# Designing a minibinder for a tail assembly protein

Target, a tail assembly protein: MNTFTVNGKEYKAKAFDFNLVCDLEDMGISLEQAGKKPMSMVRAYFGLCAEKGIKFAGKEMEAHIIGGGTFDDIMSAISDEMEKSDFFRSLKKKAETEDAENQTEAK

Starting binder: SEEERAFNYTGKLFLDSNEAINNAKSIEELEKVYEEAEREFEEMMKKFGADSASFAELLIFYVYRKQLKKLKEREERERQ

The predicted pose of the binder on its target:
């Protein structure tokens, strides 16, 4: 079971499937925008895992950092869920298919 | 579309980099695979835009940090 700790409490990491990606987009954070807004991405993901709004998530993340916590645990949890995701593996397969097709064009 | 291609390649690069980092069995190997991952992320962001893979790159940095800590702790135990 993949878990992470924020502000002294343990949470279950949500699977990084298509529905999670859509939930993040509904909250205003596309995966592309996550690169521009990494803190907003982490807050949105945590909010979904905690089944609370972004205000709760933001307050808990702030208390976590003030108390000496880091992003290591939640970022590791996100990475583990992406690695386990069949959705993300399908993206890899699509990229590999394109690479194979581009081999015939040299370079 | 270009956005769809960027999305697919970001997924691939993340999964490949994550696997390579977690399979590294020495600090020397870890540094080598991490340097290669960083070069690939840089090339991808040049090709598809600076924001296309920057969160995935941030995740890989944390994966690298975790593996580095794990390997350093293992080496410390093996010296004792």
């Amino acid at each position: 079971m993949n878990t992470f700790t924020v502000n002294g409490k343990e949470y279950k990491a949500k699977a990084f499937d298509f529905n999670l990606v859509c939930d993040l987009e509904d909250m205003g954070i596309s995966l592309e925008q996550a690169g521009k807004k990494p803190m907003s991405m982490v807050r949105a993901y945590f909010g979904l895992c905690a089944e609370k709004g972004i205000k709760f998530a933001g307050k808990e993340m702030e208390a976590h950092i003030i108390g000496g916590g880091t992003f290591d645990d939640i970022m590791s949890a996100i990475s583990d869920e992406m690695e386990k995701s069949d959705f993300f593996r399908s993206l890899k397969k699509k990229a590999e298919t394109e690479d194979a097709e581009n081999q015939t064009e040299a370079k | 579309s270009e956005e769809e291609r960027a999305f697919n390649y970001t997924g691939k690069l993340f999964l490949d980099s994550n696997e390579a980092i977690n399979n590294a069995k020495s600090i020397e190997e870890l540094e080598k695979v991490y340097e290669e991952a960083e070069r690939e992320f840089e090339e991808m962001m040049k090709k598809f835009g600076a924001d296309s893979a920057s969160f995935a790159e941030l995740l890989i940095f944390y994966v690298y940090r975790k593996q580095l800590k794990k390997l350093k702790e293992r080496e410390e135990r093996e010296r004792q």

All structures and effects here come from computed predictions of the interface, not from measurements.

## Helices 1 and 3

Problem 1. What happens if the binder takes K to L at position 12, F to M at 14, D to P at 16 and R to L at 65?

Solution. This step is predicted to be strongly deleterious. No reliable pose emerges. Originally, K12 lies against target K92, A95 and E96, F14 touches S79 and M82, and D16 and R65 form salt bridges with target K92 and D72. Lost charge pairs or a helix-distorting proline could be responsible.

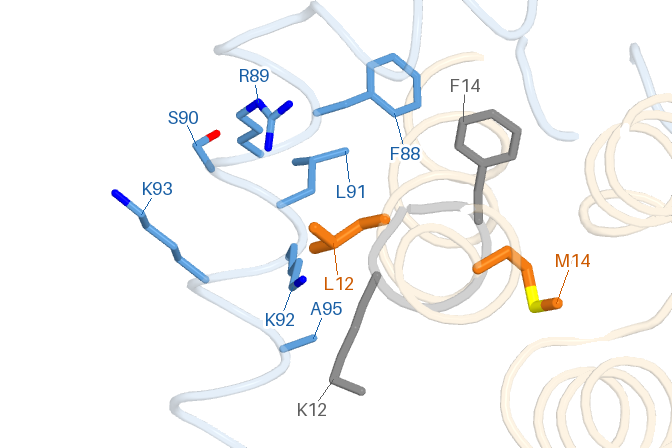
K to L at 12 and F to M at 14, overlaid on the earlier pose near target F88, K92 and A95, with old side chains gray, new ones orange and target residues blue. Here and below, any dashes link polar atoms that lie close in one sampled model; only those that persist from model to model count as bonds in the text.

Problem 2. What does G to T at position 11 do?

Solution. The mutation is predicted to be neutral, so the starting design remains the incumbent. Glycine only grazes target F88, whereas threonine meets F88 and L91. Nearby, binder F7 trades F87 for E32 and N8 leaves K94, perhaps offsetting the gain.

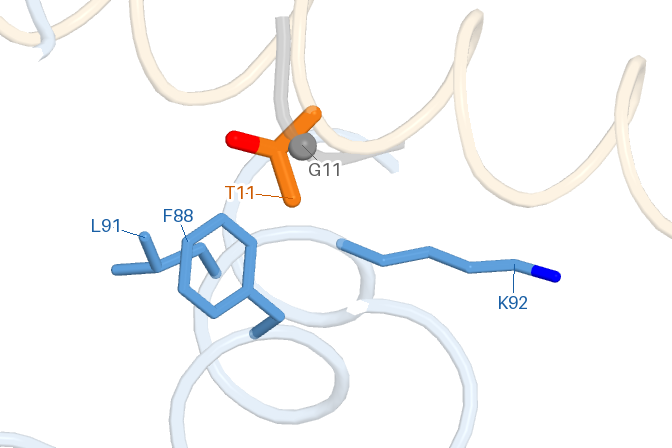
G to T at 11, beside target F88, L91 and K92.

Problem 3. How does N to L at position 8 fare with L to D at 59?

Solution. The pair is predicted to be strongly deleterious, and its placement is uncertain. In the incumbent, N8 touches target K94, and L59 rests on M75, I78 and M82. Burying a charge in that nonpolar patch is the likelier problem, though neither mutation is isolated.

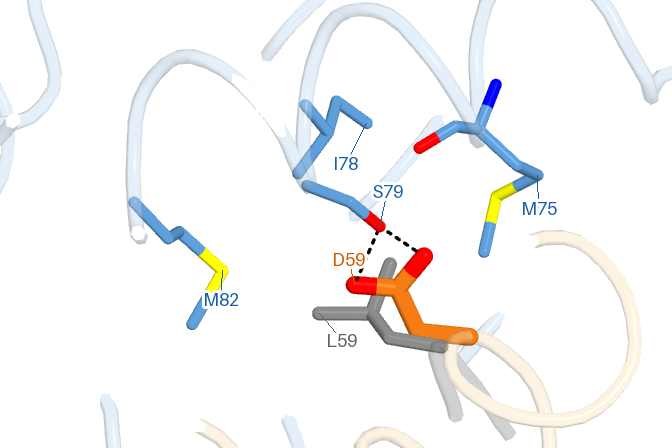
L to D at 59, among target M75, I78 and M82.

Problem 4. What about G to L at position 11 with L to T at 59?

Solution. Together they are predicted to be strongly deleterious. L11 reaches target F88 and L91, as threonine did. T59 keeps M75 and gains S79 but loses I78 and M82. Both substitutions at 59 suggest a need for nonpolar bulk, although crowding by L11 could also contribute.

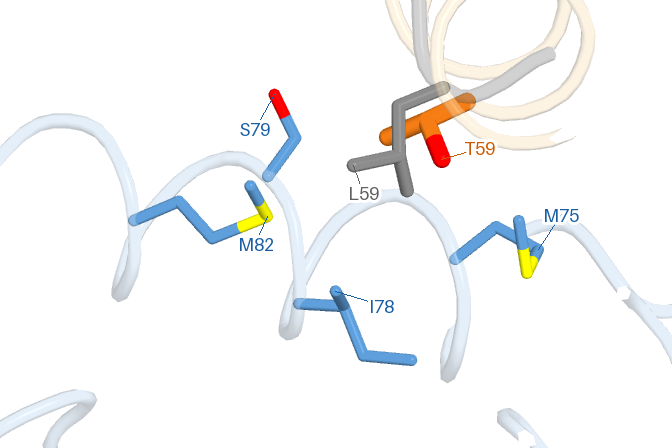
L to T at 59, facing target M75, I78, S79 and M82.

Problem 5. What follows from F to R at position 7 and R to N at 65?

Solution. The combination is predicted to be beneficial and becomes the incumbent. R7 gives up phenylalanine's contacts with target L31 and F87, keeps L91 and forms a salt bridge with E32. N65 loses the bridge to target D72. With one charge pair exchanged for another, the contacts leave the source of the gain unclear.

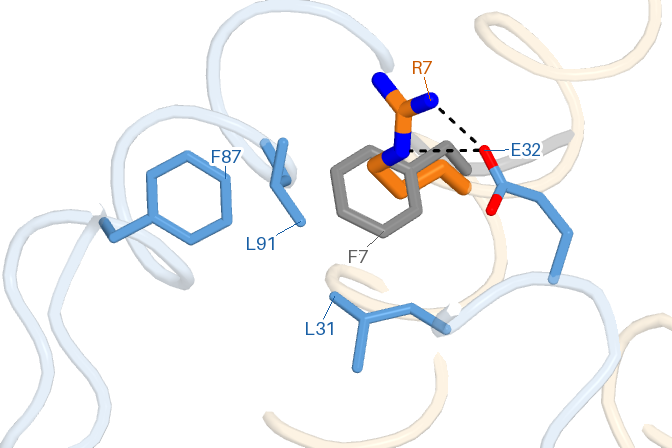
F to R at 7, near target L31, E32, F87 and L91.

Problem 6. What is the effect of L to F at position 15?

Solution. This mutation is predicted to be deleterious. The ring retains leucine's contacts with target E83, F88 and K92 and adds R89. On helix 3, however, binder F55 loses P38, V42 and M75 while gaining L31. The extra bulk may shift the whole binder.

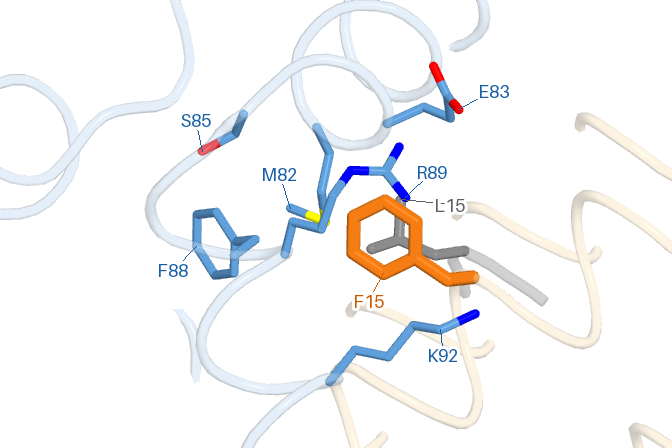
L to F at 15, beside target E83, F88, R89 and K92.

Problem 7. Does E to G at position 78 matter?

Solution. It is predicted to be neutral and is not kept. Neither residue has a lasting contact with the target. A salt bridge appears between binder D51 and target K36, without an overall gain.

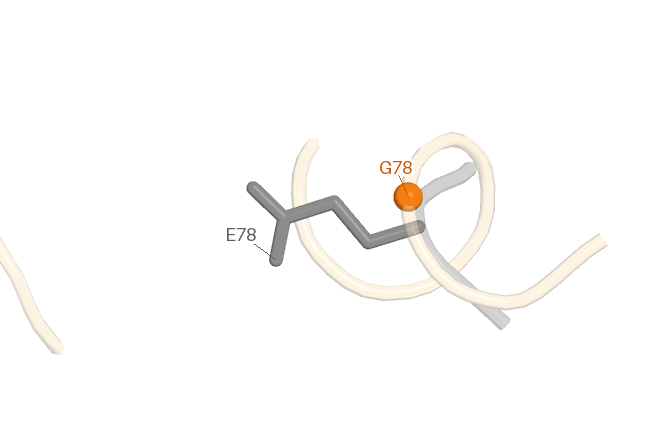
E to G at 78, with no target residue near enough to draw.

Problem 8. How does L to F at position 15 fare alongside Y to F at 62?

Solution. This step is predicted to be strongly deleterious, yielding no dependable pose. The incumbent's Y62 lies on target F71, D72 and M75. Since F15 alone costs less, removing the tyrosine hydroxyl seems to add to the damage.

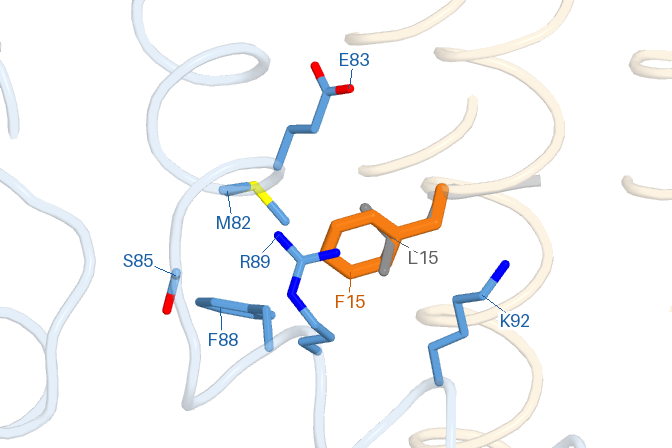
L to F at 15, shown with target M82, E83, F88 and K92.

Problem 9. What does R to I at position 7 change?

Solution. The swap is predicted to be neutral, and R7 stays. Isoleucine keeps target L91 but loses the bridge to E32, while binder D51 again pairs with K36. The E32 bridge therefore looks dispensable.

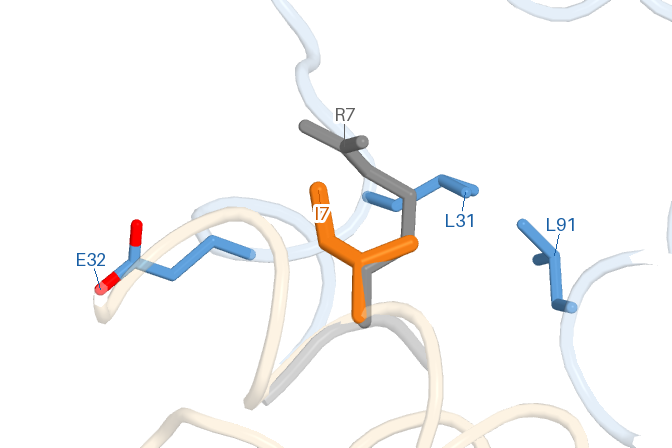
R to I at 7, near target L31, E32 and L91.

## Helix 3 and its neighbors

Problem 10. What comes of K to E at position 72?

Solution. The charge reversal is predicted to be neutral, leaving the incumbent unchanged. Neither side chain steadily touches the target, which probably explains the indifference.

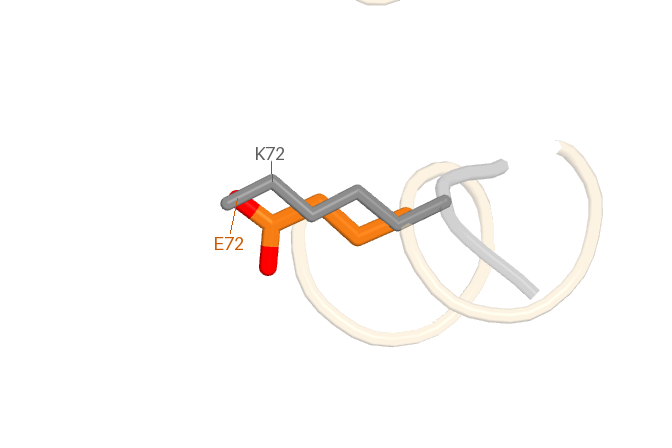
K to E at 72, with no target residue within drawing range.

Problem 11. And K to R at position 66?

Solution. This mutation is predicted to be beneficial and is carried forward. Lysine hydrogen-bonds to target S76, whereas arginine rests against S76 and forms a salt bridge with D80. Its longer reach and broad charged tip plausibly suit that carboxylate. Binder N18 also gains a hydrogen bond to E83, and D51 a bridge to K36.

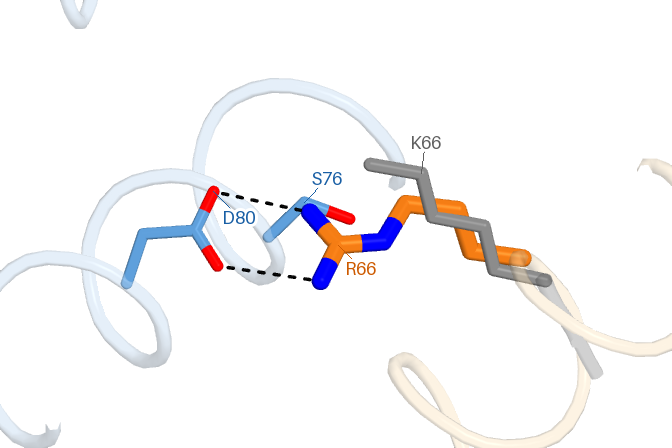
K to R at 66, beside target S76 and D80.

Problem 12. What results from N to R at position 8 with Y to F at 62?

Solution. The pair is predicted to be deleterious. Asparagine touches target K94 and A95; arginine touches L91 and K94 and pairs with E98. F62 keeps all of tyrosine's partners. The contacts do not explain the decline, though the missing hydroxyl is again a suspect.

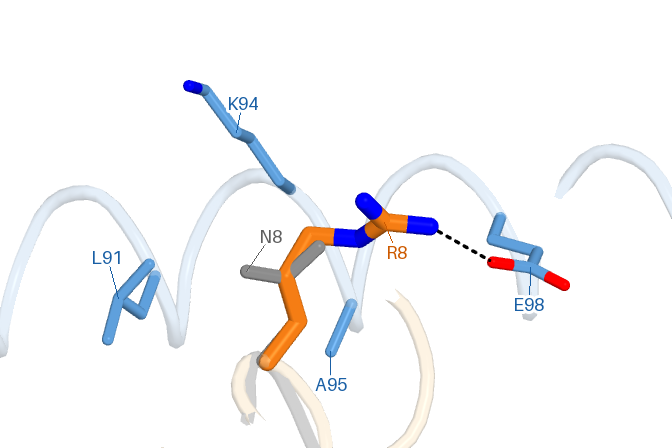
N to R at 8, near target L91, K94, A95 and E98.

Problem 13. How does Y to F at position 62 do with R to K at 66?

Solution. These mutations are predicted to be deleterious. F62 loses target F71, and K66 trades the D80 bridge for its old hydrogen bond to S76. Binder D51 loses its bridge to K36. Undoing step 11 could suffice to explain the result, so the part played by F62 is uncertain.

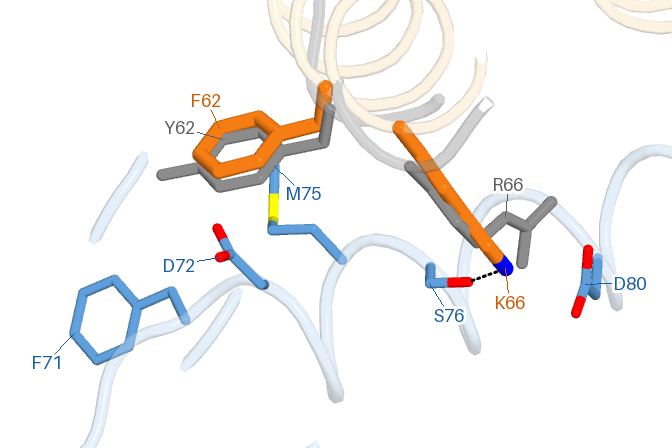
Y to F at 62 and R to K at 66, facing target F71, D72, M75, S76 and D80.

## Both helices and the loop

Problem 14. What happens with Y to Q at position 9, G to T at 11, N to R at 18 and N to K at 65?

Solution. The set is predicted to be beneficial and replaces the incumbent. Q9 keeps tyrosine's hydrogen bond to target D99 and adds others to E98 and the A95 backbone. T11 meets F88 and L91. R18 exchanges a hydrogen bond to E83 for one to S79, lies against E83 and pairs with D80. K65 restores a bridge to D72.

Elsewhere, binder N8 bonds to E98 and K12 to D99, while R5 releases E98 and L15 leaves F88. Donors and positive charges plausibly suit this acidic surface, but no single mutation can be credited.

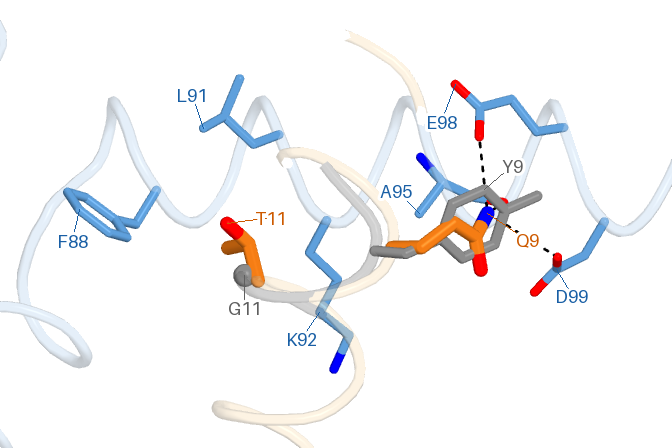
Y to Q at 9 and G to T at 11, beside target F88, L91, A95, E98 and D99.

Problem 15. What does D to Y at loop position 51 do?

Solution. It is predicted to be strongly deleterious, with no trustworthy pose. Aspartate touches and pairs with target K36. Earlier designs manage without that bridge, so the ring's bulk or an altered loop shape may matter as well as the lost charge.

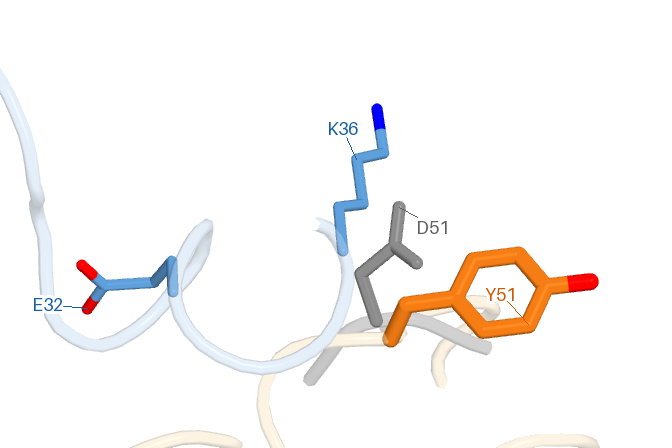
D to Y at 51, overlaid on the earlier pose near target E32 and K36.

Problem 16. What about L to W at position 15 with K to M at 65?

Solution. This step is predicted to be strongly deleterious, leaving the pose unresolved. L15 sits against target E83 and K92, and K65 pairs with D72. Since the design with N65 lacks that bridge yet docks, oversized tryptophan seems the likelier cause, echoing step 6.

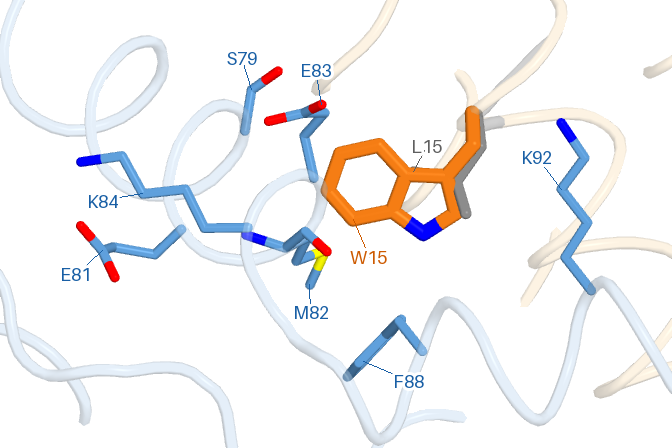
L to W at 15, overlaid on the earlier pose near target E83, F88 and K92.

Problem 17. What follows from N to H at position 8, D to L at 51, F to Y at 55 and R to F at 66?

Solution. The combination is predicted to be strongly deleterious. No convincing pose forms. It removes the charges that pair with target K36 and D80, alters the residue bonded to E98, and adds a hydroxyl where F55 meets A34, P38, M41 and M75. Any of these could contribute.

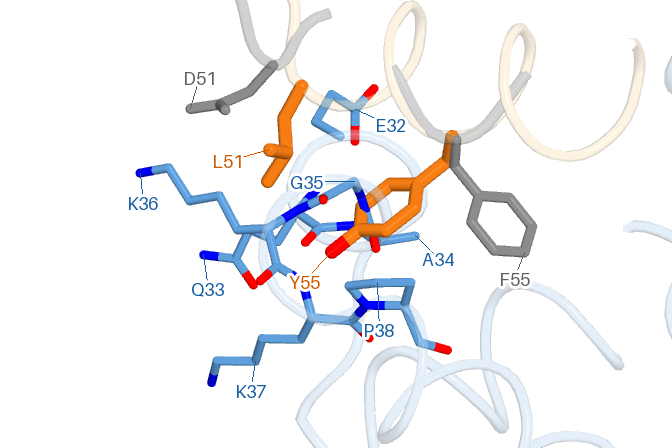
F to Y at 55 and D to L at 51, overlaid on the earlier pose near target A34, K36 and P38.

## What this target wants

The best design comes from step 14 and is predicted to be a large improvement on the start, with a confidently modelled interface.

Final binder: SEEERARNQTTKLFLDSREAINNAKSIEELEKVYEEAEREFEEMMKKFGADSASFAELLIFYVYKRQLKKLKEREERERQ

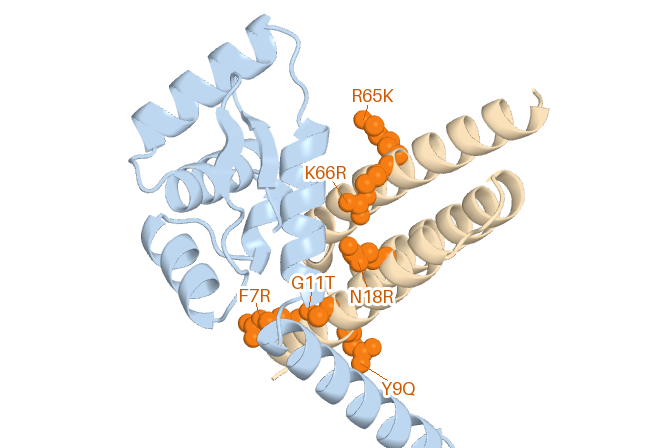
The final complex, with the target pale blue, the binder pale orange and side chains that differ from the start as orange spheres.

The predictions favor a largely nonpolar core: binder F14, F55, L58, L59 and Y62 covering target P38, M41, F71, M75, I78 and M82. Around it they favor complementary charges: arginine at 66 for target D80, aspartate at 51 for K36 and, with support only from combined mutations, R18 for D80 and K65 for D72. Along helix 1, they favor a design with N8, Q9 and K12 bonding to target E98 and D99, and D16 pairing with K92.

Binder position 7 accepts arginine or isoleucine, 11 accepts glycine or threonine, and the mutations at 72 and 78 make no clear difference. The predictions disfavor aromatic residues at 15 and tyrosine at 51. Less directly, they argue against polar residues at 59 and against removing the hydroxyl at 62.